Editing a minibinder against a Rotaria SMP-30-like protein

A tryptophan, set between a leucine and an arginine on one of the target's strands, is the most distinctive residue of this site. The target is an SMP-30/Gluconolactonase/LRE-like region domain-containing protein from Rotaria, possibly just one domain of it.

Target sequence: MVSRLVVNSWFGLRLNSPNDVTFSTKIAGRKYMCFTDPPFAYLQGFGSLPQMGSYVYRFDLTTEELRPVITDLMAPNGIALDQDEMTLYVTDTETNTLGKNTYVVYAYDLNNDGLPVNRRVFSVSSLGGPDGIKVDKAGRVWIGEADGINVRDKHGTLLGVILGRNLCQSGVISNFALAGSTVIILAQEQLWRLDLTMSVL

The starting minibinder has 78 residues, with a long N-terminal loop followed by three helices.

Starting sequence: SDDEILQELGEVEPMGSKRPPKKALQDLLEAVDILSSEGFEEAEEYFEENILKKYDDERLEEAWQMILDIFEEHRNEQ

Here is the predicted structure of the unmutated complex.
């Protein structure tokens, strides 16, 4: 366990509280790890006051170079690549500190050096809480939100919602995993199995 | 219930015994992601080092076996 901790600071400044990670192996033959560093440990009373903004970092697993690659989000949370490693998705779980509900999921292209460019709004989680995010083999984007898992095509069009209220009182689904045509969902301190017979929607 | 938009099956089943530690279940979901992306050997190592040794809870072994069974079911589907 401890022998696998490779990153806790950048230029001598402590990271905030790294949350989610995605790996890349197809960019220029290199192995990268991209992860989000939101202030959640501090906001929940467990961590020190952040020394830096809440960035997304890229870590080169070969050279051990660490660099911030996205610095203009409020609270980057979930992160995922599509299967071709052409599009990076990041959920921005900004809390409503200024009375605004700005729960946005952003998409980025990756340039030839594997750096995120061309930021665009992929979707807005109008009920709040874009958290966990996965991309399946068809390029559909699955996003854990305040009403459950919202499933969108690669263009952001809503295909359907797996309603969290069927699994827990709050209805919020933050954690899930995709396993073929099965979705494994964490709700009410239990894992749930949902089998899909997905037709093209 | 009847409100799901993607309703071709809508079947939801609990997996394993109730009420393992929530953090342990979150760690199990990470092991599922590793199983999908890295394969069985890496996922088994992660499970042993970060879940089994940490929580020492046989309910987590039960859940892990159910996860492995799910992946075996889907291997035959290509």
């Amino acid at each position: 366990m401890v022998s696998r901790l490779v990153v806790n600071s950048w230029f001598g400044l402590r990271l905030n509280s790294p949350n989610d990670v995605t790996f890349s192996t197809k960019i220029a033959g290199r192995k990268y790890m991209c992860f989000t560093d939101p202030p959640f440990a501090y906001l929940q009373g467990f961590g020190s006051l952040p020394q830096m903004g809440s960035y997304v970092y890229r870590f080169d697993l070969t050279t051990e170079e660490l660099r911030p690659v996205i610095t203009d989000l409020m609270a980057p949370n979930g992160i995922a690549l599509d299967q071709d490693e052409m599009t990076l998705y990041v959920t921005d779980t900004e809390t409503n500190t200024l009375g605004k509900n700005t729960y946005v999921v952003y998409a980025y292209d990756l340039n030839n050096d594997g750096l995120p460019v061309n930021r665009r709004v992929f979707s807005v989680s109008s009920l709040g809480g874009p958290d966990g995010i996965k991309v399946d083999k068809a390029g559909r984007v699955w996003i854990g939100e305040a009403d459950g898992i919202n499933v969108r095509d690669k263009h952001g069009t809503l295909l359907g919602v797996i309603l969290g209220r069927n699994l827990c009182q709050s209805g919020v689904i933050s954690n899930f995993a995709l396993a073929g045509s099965t979705v494994i969902i964490l709700a009410q301190e239990q894992l749930w199995r949902l089998d899909l017979t997905m037709s093209v929607l | 219930s009847d409100d799901e938009i993607l309703q071709e099956l809508g079947e939801v089943e609990p997996m394993g015994s109730k009420r393992p530690p929530k953090k342990a279940l979150q760690d199990l979901l990470e092991a599922v992601d590793i199983l999908s992306s890295e394969g069985f050997e890496e996922a088994e190592e992660y499970f042993e080092e970060n879940i089994l040794k940490k929580y020492d809870d046989e309910r987590l072994e039960e859940a892990w076996q159910m996860i492995l069974d799910i992946f075996e079911e889907h291997r035959n589907e290509q």

All structures and binding effects here come from computation, not measurement. Edited residues are always the binder's, and the partners they touch are the target's.

Design 1. The loop takes valine in place of Leu9, which grazes Asp195 and Leu196, and isoleucine in place of Val12, which rests on Leu167, Trp192 and Leu194. With these edits in the binder, predicted affinity rises. Val9 settles against Leu194 and Leu196, Ile12 keeps the same partners, and the binder's Asp2 and Ile5 reach Arg140. The pair probably fits this hydrophobic patch more snugly, and the design becomes the current lead.

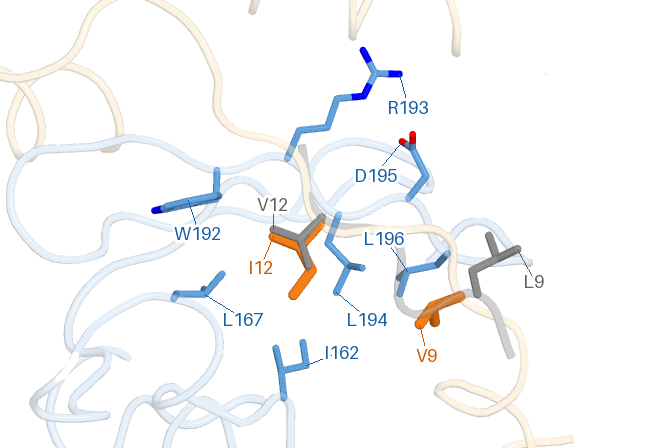
Isoleucine in place of Val12 and valine in place of Leu9 near the target's Leu167, Trp192, Leu194 and Leu196, with old side chains gray, new ones orange and target residues blue. Here and below, any dashes link polar atoms that lie close in one sampled model; a bond that most other predictions lack is treated as absent in the text.

Design 2. The edits are histidine in place of loop residue Glu11, which brushes Arg193; alanine in place of Leu25, which lies against Leu186, Glu189, Gln190 and Leu191 from helix 1; and glycine in place of Glu45 in helix 2, marginally near Met1. This variant is predicted to bind far worse. His11 gains a backbone hydrogen bond to Asp195, but Ala25 reaches only the leucines and Gly45 has no steady partner. Thinner packing and a helix loosened by glycine could both contribute.

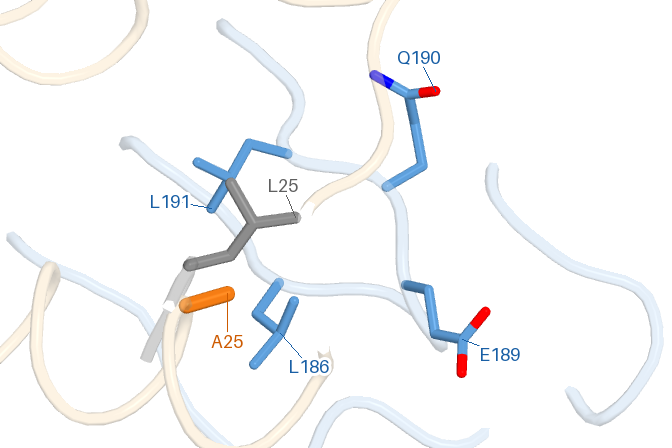
Alanine in place of Leu25, with the target's Leu186, Glu189, Gln190 and Leu191.

Design 3. Isoleucine goes in place of loop residue Leu6, which covers Val151, Gly160, Val161 and Ile162, and aspartate in place of Glu73, which forms a salt bridge from helix 3 to Arg193. Predicted recognition of the target is poorer than in the current lead. Ile6 leaves its patch, Asp73 loses the bridge, and the binder's Asp2 and Ile5 let go of Arg140. Branching next to the backbone may suit position 6 badly, though the edits are not separated.

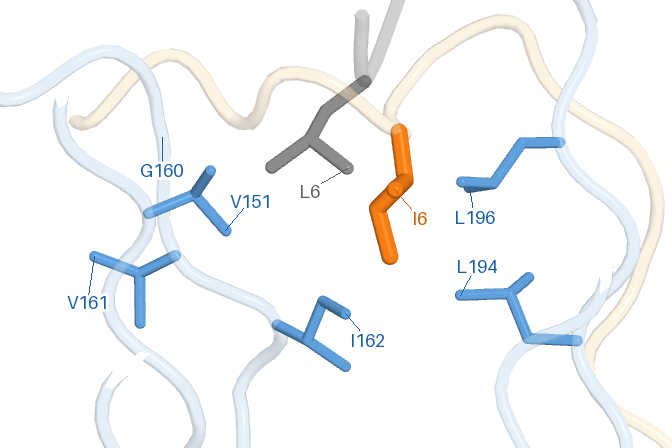
Isoleucine in place of Leu6, with the target's Val151, Gly160, Val161 and Ile162.

Design 4. Helix 1 takes glutamate in place of Gln26, which hydrogen-bonds to Asn175. Helix 3 takes leucine in place of His74, which touches Gly180 and hydrogen-bonds to Thr182 and the Ala179 backbone. The takeaway is that computed binding holds steady. Those hydrogen bonds disappear, while Leu74 leans on Ala179 and the binder's Lys22 on Leu186. The bonds may be worth little, or the new packing may compensate. The current lead stays.

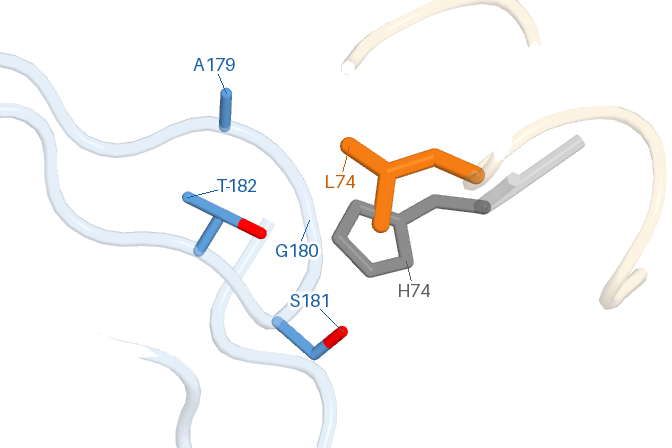
Leucine in place of His74, with the target's Ala179, Gly180, Ser181 and Thr182.

Design 5. The loop takes histidine in place of Glu4, which skims Thr197, and methionine in place of Glu13, whose backbone pairs with that of Arg193. Helix 1 takes glutamine in place of Asp33, the salt-bridge partner of Lys134. The modelled result is a large loss of binding relative to the current lead. The binder cannot be placed reliably, so contacts offer no explanation. Removing the charge opposite Lys134 is one possible cause.

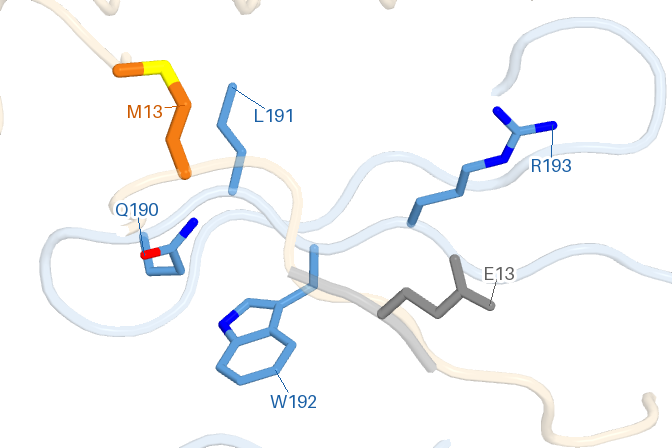
Methionine in place of Glu13, laid onto the earlier pose beside the target's Leu191, Trp192 and Arg193.

Design 6. Phenylalanine goes in place of loop residue Met15, which lies against Ile184, Leu191, Trp192 and Arg193. Arginine goes in place of Ser36 in helix 1, faintly touching Leu178 and Leu201, and lysine in place of Glu73, the partner of Arg193. Predicted binding stays put. Phe15 keeps methionine's contacts, and Arg36 reaches both leucines and hydrogen-bonds to the Val135 backbone. Lys73 loses the salt bridge, which is therefore either dispensable or offset here. The current lead is unchanged.

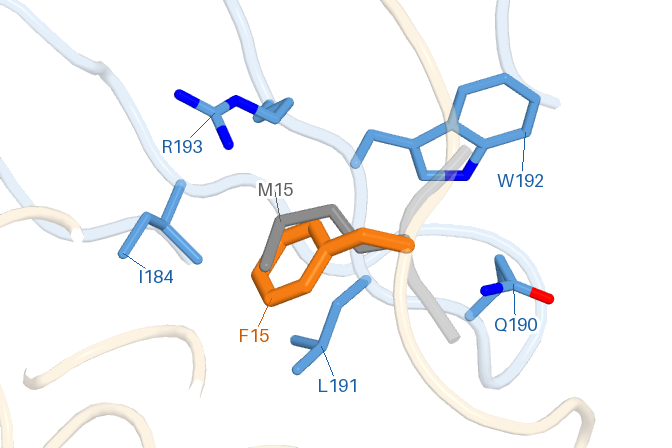
Phenylalanine in place of Met15, with the target's Ile184, Leu191, Trp192 and Arg193.

Design 7. The loop takes glutamine in place of Val9, which touches Leu194 and Leu196, and arginine in place of Gly10, whose backbone pairs with Asp195. Helix 1 takes serine in place of Leu29, which nestles among Asn175, Phe176, Ile184, Leu186 and Leu191. With these edits, predicted affinity falls sharply. The pose shifts: Gln9 keeps only Leu194, the Arg10 backbone pairs with Arg193, and Ser29 holds only Asn175. A small polar side chain probably cannot replace leucine in this hydrophobic cluster, although the loop edits may share the blame.

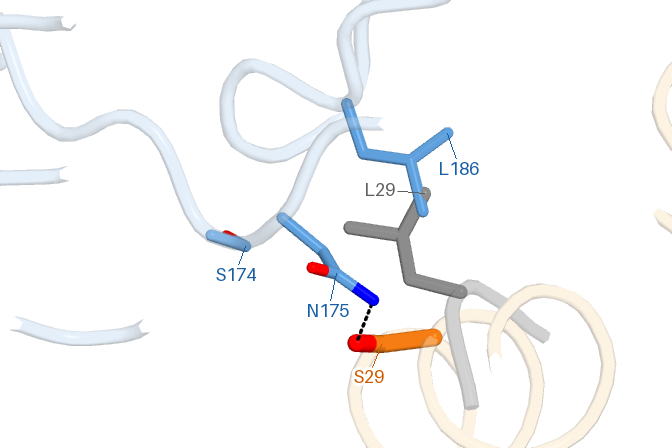
Serine in place of Leu29 near the target's Ser174, Asn175 and Leu186, with the old binder laid onto the new pose.

Design 8. Tyrosine goes in place of loop residue Ile5, which fits against Arg140, Trp142, Met198 and Val200, and tryptophan in place of Glu73, which bridges to Arg193. This variant is expected to bind worse. Tyr5 only brushes Thr197 and Met198, and Trp73 trades the bridge for a faint touch on Ser181. Neither ring seems to find a seat that repays the lost contacts.

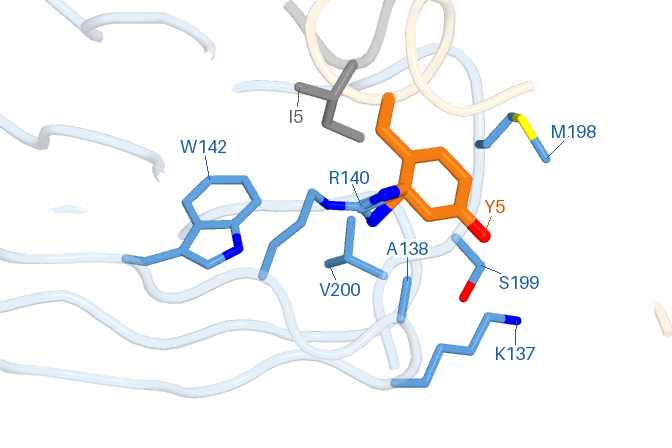
Tyrosine in place of Ile5, with the target's Arg140, Trp142, Met198 and Val200.

Design 9. Helix 1 takes tryptophan in place of Lys22, which grazes Leu186 and Gln188, and tyrosine in place of Leu29, in the cluster around Phe176, Ile184 and Leu191. Predicted recognition is far poorer than in the current lead, and no dependable pose emerges. Together with design 7, this suggests that position 29 needs a medium-sized hydrophobic side chain, but neither design isolates it.

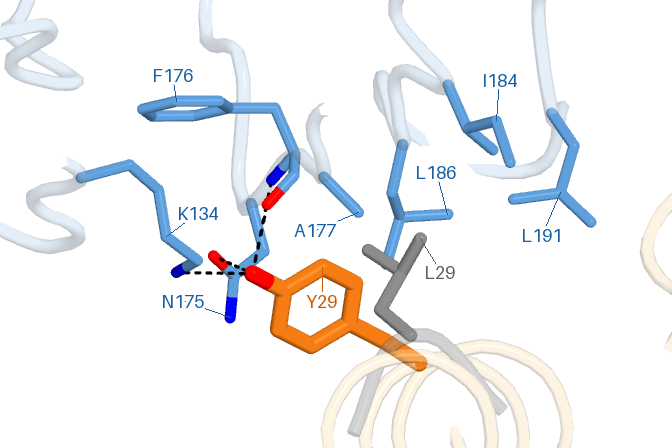
Tyrosine in place of Leu29, with the target's Asn175, Phe176, Ile184, Leu186 and Leu191.

Design 10. The loop takes arginine in place of Gln7, which has no steady partner; of Val9, on Leu194 and Leu196; and of Glu13, backbone-paired with Arg193. The takeaway is that computed binding improves. Arg13 keeps the backbone bond, lies along Arg193 despite their like charges, and forms a salt bridge with Asp195. Arg9 only grazes Asp195, and Arg7 finds no lasting contact. The new bridge is a plausible reason, though the edits come as a set. This becomes the current lead.

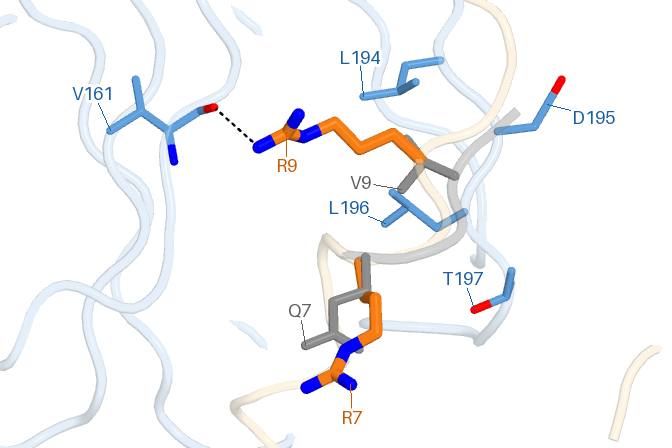
Arginine in place of Val9 and Gln7, with the target's Leu194, Asp195, Leu196 and Thr197.

Design 11. Leucine goes in place of loop residue Pro20, which skims Glu189, and arginine in place of Glu49 in helix 2, which has no steady partner. The modelled result is a gain in binding over the current lead. Leu20 makes a backbone hydrogen bond with Glu189, the binder's Arg19 settles against Gln190, and Arg49 merely brushes Arg4. Proline lacks a backbone NH and restricts the chain, so replacing it may let the loop pair with the target. Both edits carry forward.

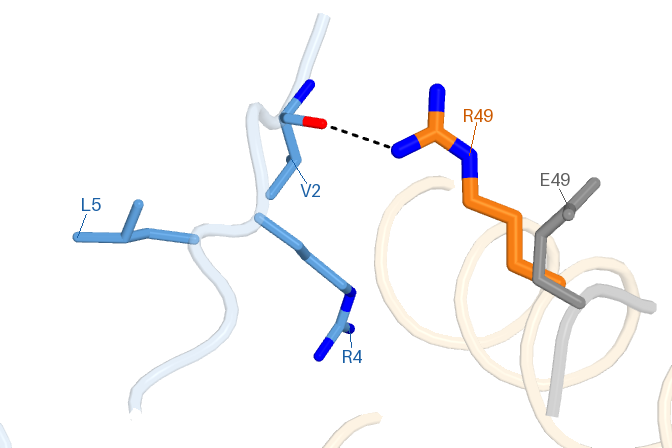
Arginine in place of Glu49, with the target's Val2, Arg4 and Leu5.

Design 12. The loop takes methionine in place of Lys18, lightly touching Glu189 and Gln190, and aspartate in place of Leu20, backbone-paired with Glu189. Helix 1 takes methionine in place of Ile34, which has no steady partner. Predicted binding goes down steeply. With no trustworthy pose, the cause is uncertain, but removing a positive charge and adding a negative one near Glu189 could be repulsive.

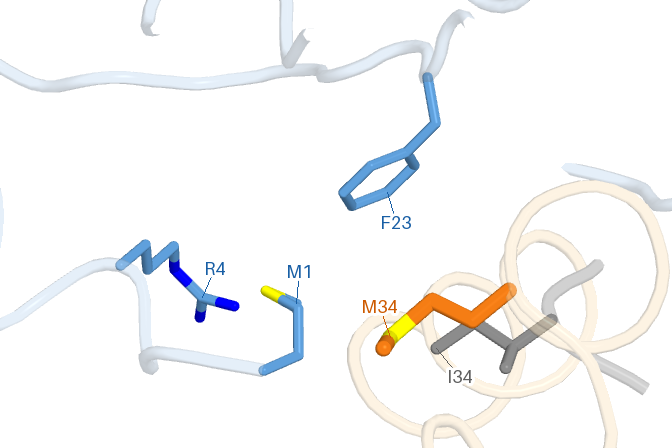
Methionine in place of Ile34, with the target's Met1, Arg4 and Phe23.

Design 13. Tyrosine goes in place of Arg9, which in the current lead now runs along Asp195, Leu196 and Thr197 and hydrogen-bonds to the target's backbone. Histidine goes in place of Ile70 in helix 3, which rests on Thr182, Ile184 and Arg193. With these edits, predicted affinity falls sharply. Tyr9 lies on Leu194 and Leu196 without arginine's hydrogen bonds, and the binder's Arg7 loses the hold it has acquired on Thr197. His70 hydrogen-bonds to Thr182, Arg193 and Asp195 but leaves Ile184. The new polar contacts apparently do not repay these losses.

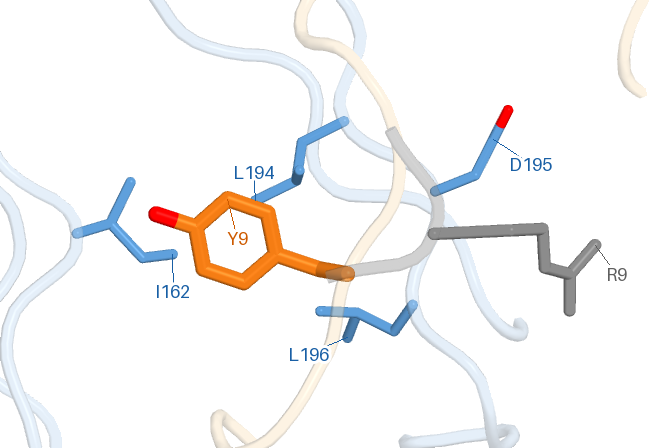
Tyrosine in place of Arg9 near the target's Leu194, Asp195 and Leu196, with the old binder laid onto the new pose.

Design 14. The loop takes phenylalanine in place of Leu6, on Trp142, Val151 and Gly160 through Ile162, and tyrosine in place of Ile12, on Leu167, Trp192 and Leu194. This variant is predicted to bind worse. Tyr12 keeps its partners and adds Ile162 and a hydrogen bond to Asn166. Phe6, however, moves toward Leu159 and off Trp142, Val161 and Ile162, while the binder's Arg7 releases Thr197. The larger rings may push the loop out of place.

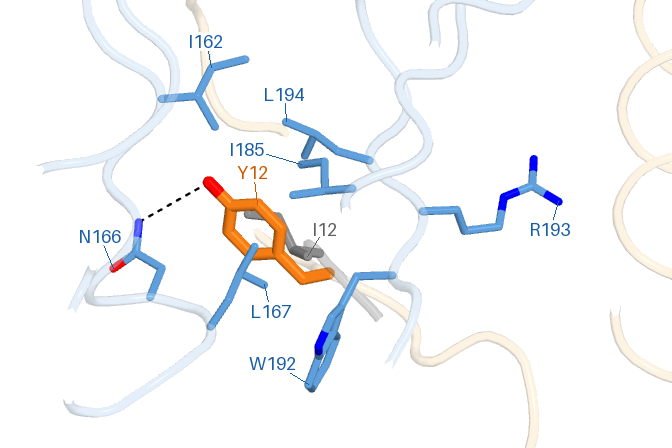
Tyrosine in place of Ile12, with the target's Ile162, Asn166, Leu167, Trp192 and Leu194.

Design 15. The edits are arginine in place of Leu28 in helix 1, which grazes Leu191; isoleucine in place of Arg49, which brushes Arg4; and methionine in place of Ile70, on Thr182, Ile184 and Arg193. Predicted recognition is far poorer than in the current lead. The complex is too uncertain to read contacts from. A charge at position 28 might disturb the binder's own packing, but any of the edits could be responsible.

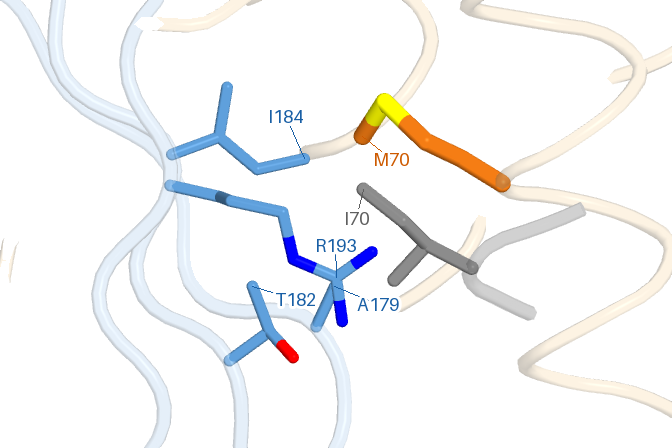
Methionine in place of Ile70, laid onto the earlier pose beside the target's Thr182, Ile184 and Arg193.

Design 16. Asparagine goes in place of Gln26, which hydrogen-bonds to Asn175, and glutamine in place of His74, which engages Ala179 through Thr182. The takeaway is that computed binding holds steady. Asn26 keeps its bond, and Gln74 preserves histidine's contacts while adding hydrogen bonds to Ser181. As in design 4, these positions seem tolerant, and the current lead stays.

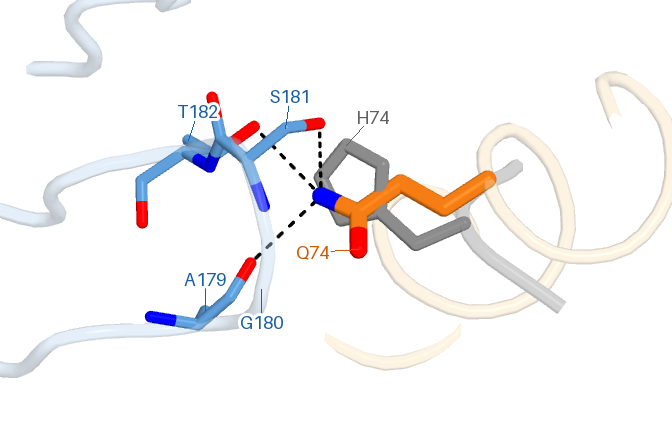
Glutamine in place of His74, with the target's Ala179, Gly180, Ser181 and Thr182.

The best overall is design 11, which has a confidently modelled interface and is predicted to bind far better than the start. Its changes from the start are Arg7, Arg9, Ile12, Arg13, Leu20 and Arg49.

Final sequence: SDDEILRERGEIRPMGSKRLPKKALQDLLEAVDILSSEGFEEAEEYFERNILKKYDDERLEEAWQMILDIFEEHRNEQ

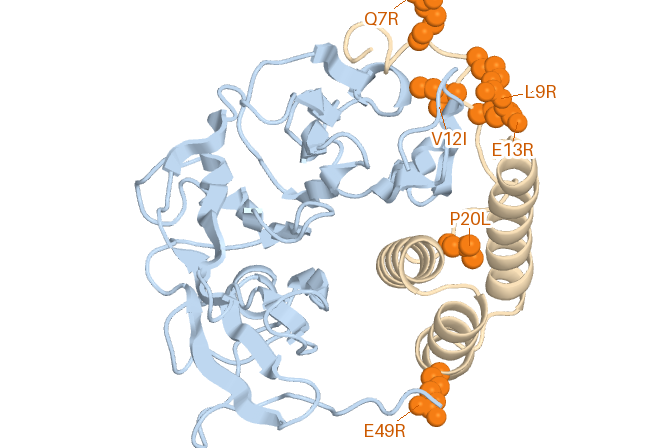
The whole final complex, with the target pale blue, the binder pale orange and side chains that differ from the start as orange spheres.

The predictions favor a binder loop that pairs its backbone with the target from Glu189 to Thr197, using binder positions 7, 9, 13, 15 and 20. They favor arginines near the target's Asp195 and a non-proline residue such as leucine at position 20. Aliphatic side chains suit the loop's hydrophobic seats: Ile5 near the target's Arg140 and Met198, Leu6 on Val151 and Ile162, and Ile12 on Trp192. Position 15 appears to accept methionine or phenylalanine.

On the helices, the predictions favor keeping the binder's Leu25, Leu29 and Ile70 over the target's Ile184, Leu186 and Leu191 patch, and its Asp33 opposite Lys134. Binder positions 26 and 74 look flexible. Because every design combines edits, the warnings are inferences: avoid aromatic rings at positions 5 and 6, shrinking Leu25, small or bulky polar residues at 29, acid near the target's Glu189, and trading hydrophobic packing for extra hydrogen bonds.